The target is a BolA family transcriptional regulator from Gammaproteobacteria: MRMDYYSDQIEKAITGAKADVTGDGSKFEALVISDSFNSLSTLKRHKLVYAVLDEHIKTGAIHALSIKAFTADEWRDKQSAS

The starting binder is a nanobody, numbered sequentially along its chain: EVQLLESGGGEVQPGGSLRLSCAASGFTFSDAIMSWYRQAPGKQREWVSTILDPDYIRYAESVKGRFTISRDNAKNTLYLQMSSLRAEDTAVYYCAAWGTLGDREVYSNYWGQGTLVTVKP

The two are predicted to dock like this:
Amino acid sequence: MRMDYYSDQIEKAITGAKADVTGDGSKFEALVISDSFNSLSTLKRHKLVYAVLDEHIKTGAIHALSIKAFTADEWRDKQSAS
Amino acid sequence: EVQLLESGGGEVQPGGSLRLSCAASGFTFSDAIMSWYRQAPGKQREWVSTILDPDYIRYAESVKGRFTISRDNAKNTLYLQMSSLRAEDTAVYYCAAWGTLGDREVYSNYWGQGTLVTVKP
Repeated sequence: MRMDYYSDQIEKAITGAKADVTGDGSKFEALVISDSFNSLSTLKRHKLVYAVLDEHIKTGAIHALSIKAFTADEWRDKQSAS
Repeated sequence: EVQLLESGGGEVQPGGSLRLSCAASGFTFSDAIMSWYRQAPGKQREWVSTILDPDYIRYAESVKGRFTISRDNAKNTLYLQMSSLRAEDTAVYYCAAWGTLGDREVYSNYWGQGTLVTVKP
């Protein structure tokens, strides 16, 4: 199930981002694609996503979160491998 | 094994100060996003403060200006300096680590056992 509210928050906060947050009401997966991730480590990218969603984590609305964070080129390469 | 051990709780007069510590082991401390939560008797656990790095520190509105969160990555220790304490600050305080700790691929919170802070009138 898509969680448009969380996806919209990420897209508003991270420059040029496209985000797709899905979940079951407790555990969520966020796919975030943005060229602002260039030259950033995976950990730094994940911390940026945390910063956008932290209010929902601190309240317990998000119990668990899987994060996939790519640049546009990285995402394109992943899709060509499918 | 992920372990978080809080200490520094105790009884204090209103207006007093305490410093809480959380000793962490079993994971790369600098990779985790560290937080303090508290739970007063009969109430839900509430968020108090979070620290990612020196540029990302957040506080609940009820504690801003009175509490200071910090971390020492060399000592694997999280701190909460509490001042101007009030009766409503009475709670068990919990250290929390948010990350993919313990070989999980999913970010979640790991919790300590808690340390009791009592502010007596």

Every structure and binding outcome here is a computed prediction, not a measurement.

## Y107R

Binder Y107, in CDR3, lies against target H46 and I67, hydrogen-bonds to H46, and pairs backbones with L65. Is Y107R worth synthesizing for tighter binding?

No, it is predicted to bind far worse, and the start remains our baseline. No reliable binding pose emerges. Flexible, charged arginine probably cannot reproduce the flat ring's fit.

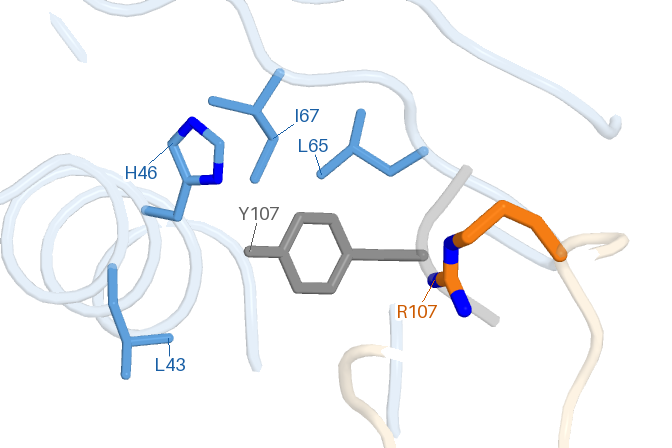
Y107R laid onto the earlier pose, with the old side chain gray, the new one orange, and target L43, H46, L65 and I67 blue. Only one of the repeated predictions is pictured each time, with dashes for its possible hydrogen bonds; the description keeps to bonds found in a majority of the models.

## Y56E

In CDR2, binder Y56 rests on target A51 and hydrogen-bonds to D54. Does Y56E weaken or strengthen the grip?

It strengthens the predicted grip and becomes the baseline. Glutamate only grazes A51, but binder R58 now meets that residue and bonds to its backbone, while target K47 trades binder L52 for I33. Removing the bulky ring may let its neighbours settle better.

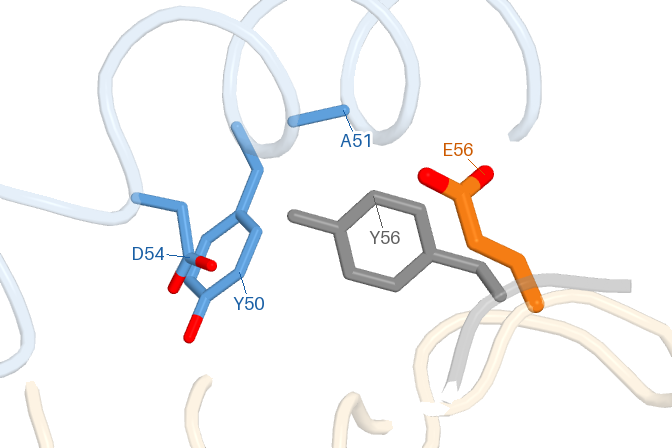
Y56E with target Y50, A51 and D54.

## L52N

Binder L52, also in CDR2, sits against target Y50 and A51. Judge L52N: does binding drop?

Yes, predicted binding drops steeply, and the binder's placement becomes uncertain. Asparagine is close to leucine in size, so its polarity is the likely problem on this nonpolar patch.

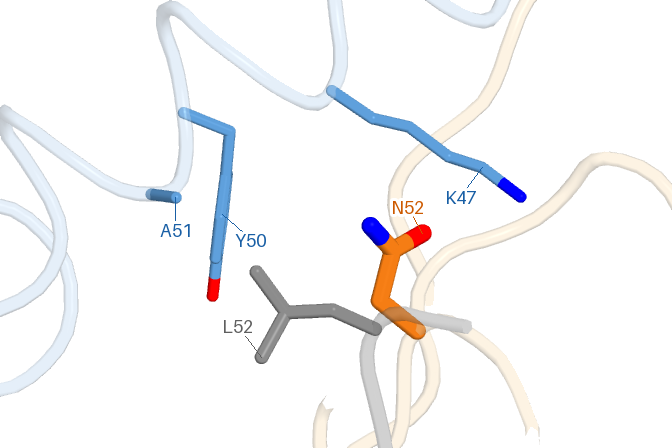
L52N laid onto the earlier pose, with target K47, Y50 and A51.

## S35I

Binder S35, in CDR1, only brushes target Y50. Is S35I worth making?

No, expect much weaker binding. No convincing complex forms in the model. A light contact need not mean spare room, and branched isoleucine may crowd this spot.

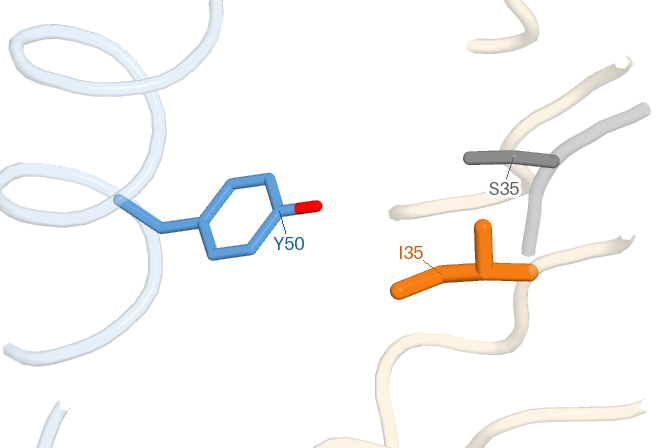
S35I beside target Y50.

## D31I

Binder D31, in CDR1, leans on target L43. Does D31I loosen or tighten the hold?

It greatly loosens the modelled hold, leaving no dependable pose. Pairing isoleucine with leucine sounds sensible, and this lone contact does not explain the loss.

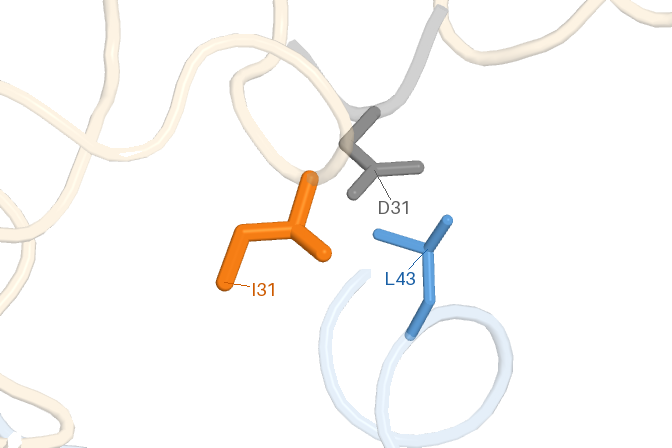
D31I beside target L43.

## I33L/T50V

Binder I33 in CDR1 contacts target K47 and Y50, and binder T50 in CDR2 skims that same tyrosine. Does binding fall with I33L/T50V?

Yes, it falls sharply in the prediction, with no clear docking arrangement. A shifted branch or a lost hydroxyl could disturb the fit around target Y50, but we cannot separate the two replacements.

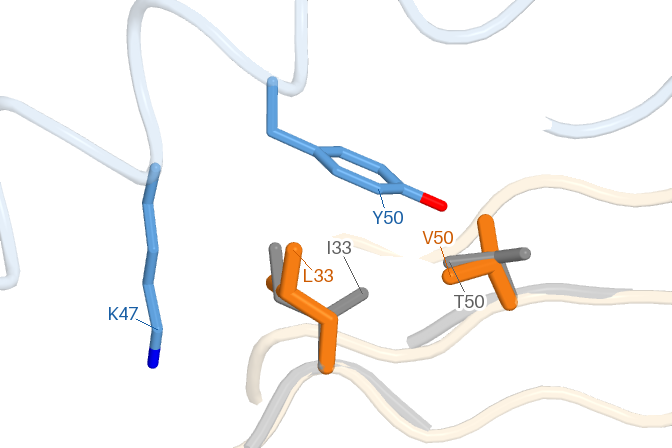
I33L/T50V laid onto the earlier pose, with target K47 and Y50.

## D31V/E56S

Binder D31 touches target L43, while binder E56 hardly reaches target A51. Does D31V/E56S merit synthesis?

No, computed binding is far poorer and the pose unresolved. The resemblance to D31I casts suspicion on the valine, though E56S may contribute.

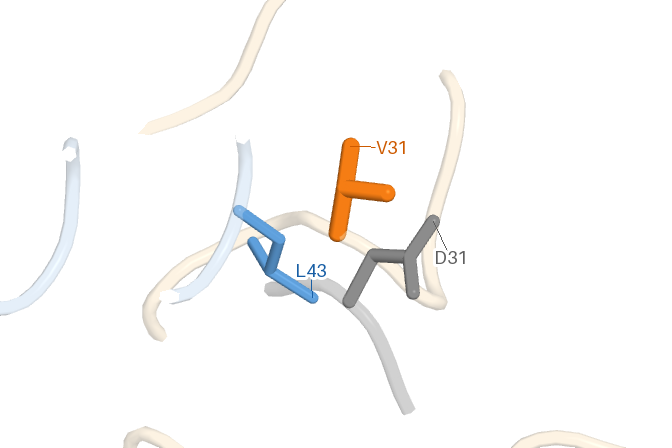
The D31V replacement with target L43.

## L52I/V106T

Binder L52 rests on target Y50 and A51. In CDR3, binder V106 now only grazes target A64, L65 and S66. Does L52I/V106T weaken or strengthen binding?

It strengthens predicted binding, and both replacements join the baseline. I52 lies against target K47 and Y50, its backbone hydrogen-bonding to K47, which binder D53 now contacts too. T106 stays in light contact, and binder E105 loses a backbone bond to target S66. The gains suggest a better-seated CDR2, but neither replacement is tested alone.

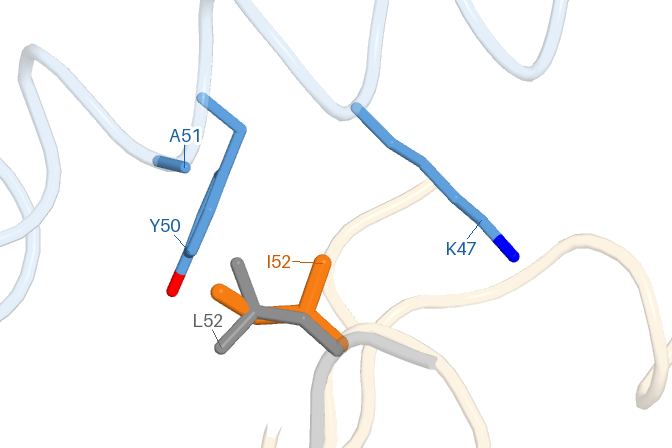
The L52I replacement with target K47, Y50 and A51.

## T106E/N109W

In CDR3, binder T106 skims target L65 and S66, and binder N109 skims target I57 and H63. Judge T106E/N109W: does binding drop?

Yes, predicted binding drops. Yet E106 meets target A64, W109 rests on target I57 and bonds to its backbone, and binder Y37 bonds to the backbone of target K58. These added contacts do not account for the decline, and either replacement could be responsible.

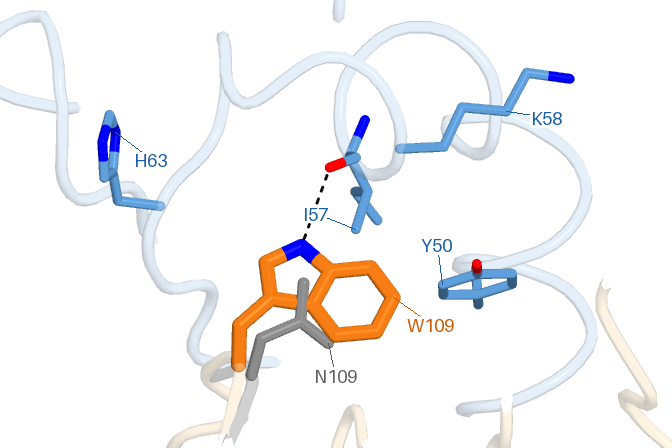
The N109W replacement with target Y50, I57, K58 and H63.

## R58W

Binder R58, in CDR2, forms a salt bridge with target D54, touches A51 and bonds to its backbone. Is R58W worth synthesizing?

No, it is expected to bind much worse, and no trustworthy pose appears. Tryptophan cannot make the salt bridge, which suggests that arginine's charge and reach matter here.

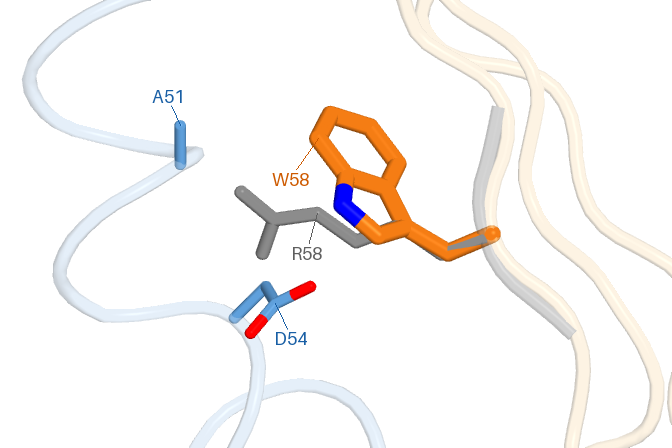
R58W laid onto the earlier pose, with target A51 and D54.

## I52Y

Binder I52 nestles against target K47 and Y50, with a backbone bond to K47. Does I52Y loosen or tighten the grip?

It loosens the predicted grip severely. The backbone bond survives, but the packing disappears. Binder D53 loses its salt bridge to target K44 and its contact with K47, binder S108 leaves target A64, and binder R58 nears the similarly charged target K58. The large ring probably displaces CDR2.

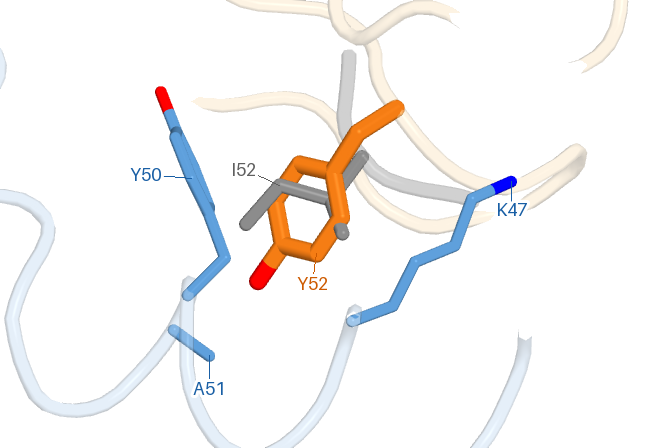
I52Y with target K47, Y50 and A51.

## W98M

Binder W98, in CDR3, spans target Y50, I57, H63, A64 and L65. Does binding fall with W98M?

Yes, computed binding plunges, and the complex is poorly defined. Methionine is hydrophobic too, but probably too slender to cover this surface.

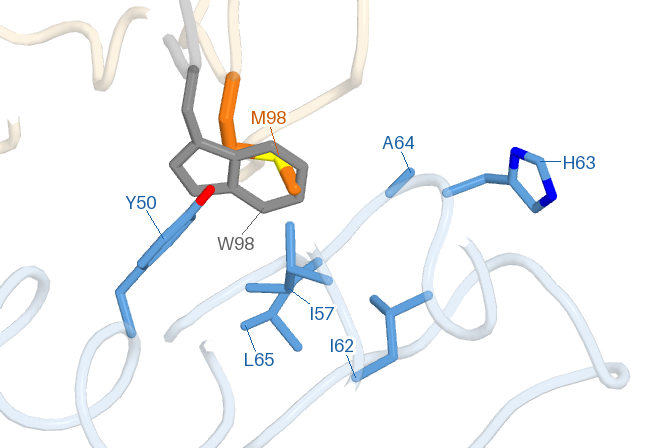
W98M with target Y50, I57, I62, H63, A64 and L65.

## S108P

Binder S108, in CDR3, sits against target A64. Is S108P worth making?

No, the prediction is far weaker binding, without a settled pose. Proline restricts the backbone and may disrupt the neighbouring pairing of binder Y107 with target L65.

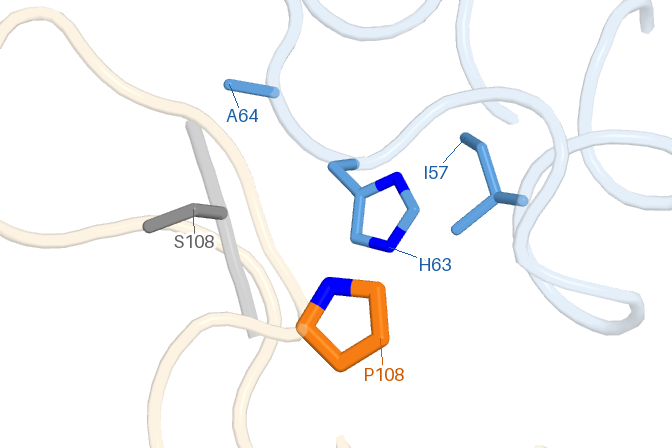
S108P laid onto the earlier pose, with target I57, H63 and A64.

## Y107T

Recall that binder Y107 engages target H46 and I67 and pairs backbones with L65. Does Y107T weaken or strengthen the hold?

It weakens the modelled hold drastically, and no credible placement emerges. Threonine keeps a hydroxyl but lacks the ring and its reach. Together with Y107R, this suggests that tyrosine's shape matters.

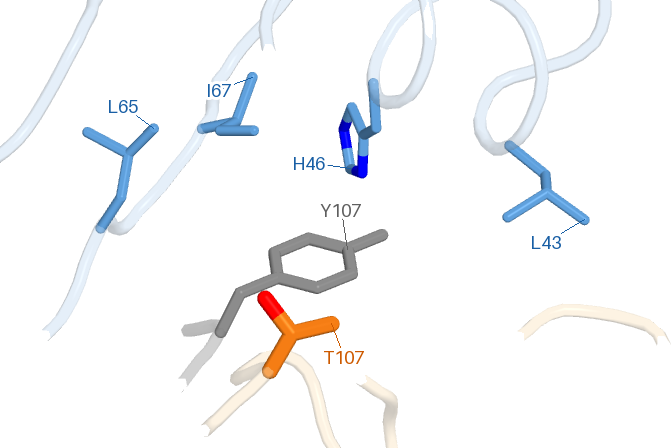
Y107T laid onto the earlier pose, with target L43, H46, L65 and I67.

## T106N

Binder T106 makes only glancing contact with target L65 and S66. Judge T106N: does binding drop?

No, predicted binding climbs, and this variant becomes the baseline. Binder N106 and E105 both gain hydrogen bonds to target S66, although binder S108 slips off target A64. Asparagine's amide probably reaches this polar strand residue more readily than threonine's hydroxyl.

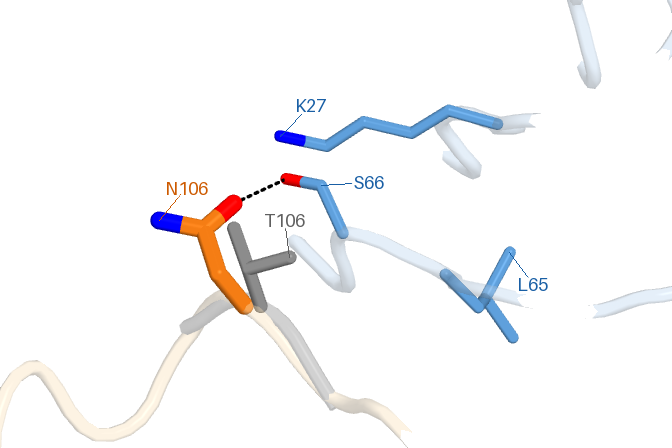
T106N with target K27, L65 and S66.

## W98V

Binder W98 bridges target Y50 and I57 to H63, A64 and L65. Does W98V merit synthesis?

No, expect far poorer binding, with the pose left in doubt. Valine is smaller still than methionine, reinforcing the inference that this site needs a broad side chain.

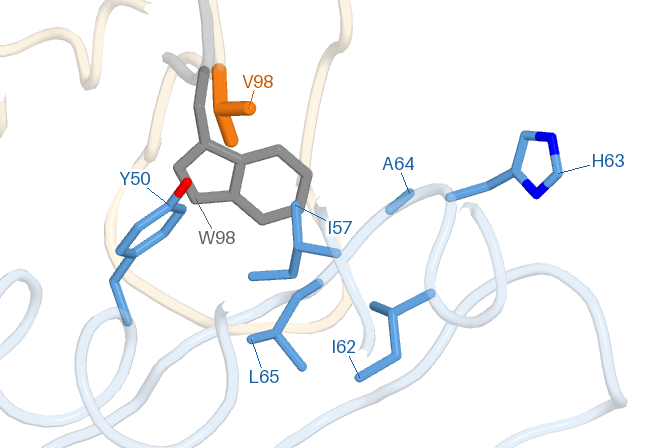
W98V laid onto the earlier pose, with target Y50, I57, H63, A64 and L65.

## N109W

Binder N109 lightly touches target I57 and H63. Does N109W alone weaken or strengthen the grip?

It greatly weakens the predicted grip, and this time no reliable complex appears. Both variants carrying W109 lose ground, so its bulk may strain CDR3, though the contacts do not explain why the losses differ in size.

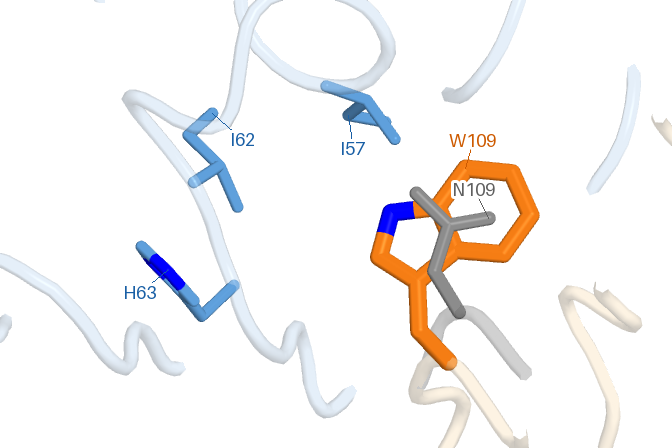
N109W with target I57, I62 and H63.

## D31Y

Binder D31 still rests against target L43. Does binding fall with D31Y?

Yes, modelled binding falls a long way, leaving the orientation uncertain. Every variant that removes this aspartate fares badly, so its charge or compact polar shape may matter beyond its one contact.

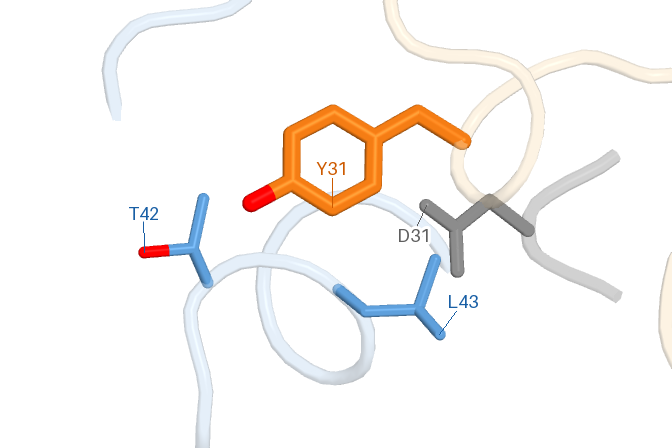
D31Y with target T42 and L43.

## S35R/E56R

Binder S35 brushes target Y50, and binder E56 brushes target A51. Is S35R/E56R worth synthesizing?

No, it is predicted to bind far worse, with no convincing pose. Arginine may crowd position 35, or the added positive charge may repel the target's lysines. The pair cannot tell us which.

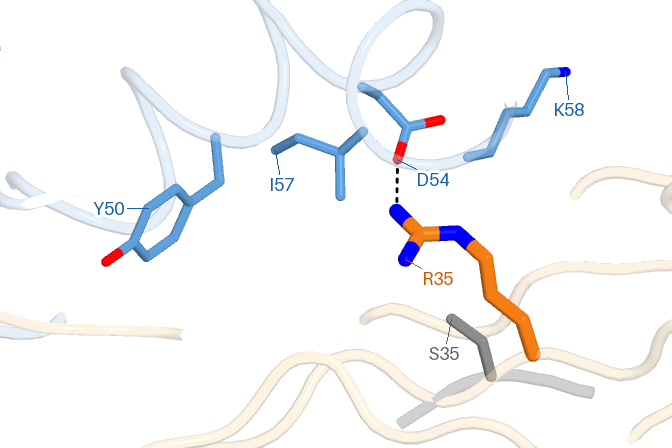
The S35R replacement with target Y50, D54, I57 and K58.

## What does this target want?

The best design carries L52I/Y56E/V106N and is predicted to bind far better than the start, with a confidently modelled interface: EVQLLESGGGEVQPGGSLRLSCAASGFTFSDAIMSWYRQAPGKQREWVSTIIDPDEIRYAESVKGRFTISRDNAKNTLYLQMSSLRAEDTAVYYCAAWGTLGDRENYSNYWGQGTLVTVKP

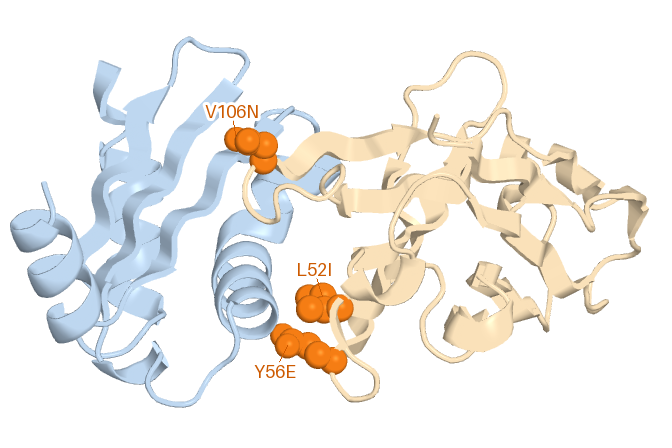
The final complex, with the target pale blue, the binder pale orange, and side chains that differ from the start as orange spheres.

The predictions favor two aromatic anchors in CDR3: W98 across target Y50, I57 and H63 to L65, and Y107 against target H46 and I67. Along the target's strand they favor polar partners. Binder Y107 and E105 pair backbones with target L65 and I67, binder N106 and E105 bond to target S66, and E105 forms a salt bridge with target K68.

On the helical surface, they favor compact branched side chains at binder I33, T50 and I52 around target Y50, flanked by complementary charges: binder D53 with target K44 and K47, and binder R58 with target D54. Binder D31 stays against target L43, and framework Y37 and W47 against target K58. At binder position 56, glutamate is preferred to tyrosine despite touching less.

The predictions disfavor replacing either anchor, putting hydrophobic residues at binder 31 or 58, adding bulk at 35 or 109, placing asparagine or tyrosine at 52, and introducing proline at 108.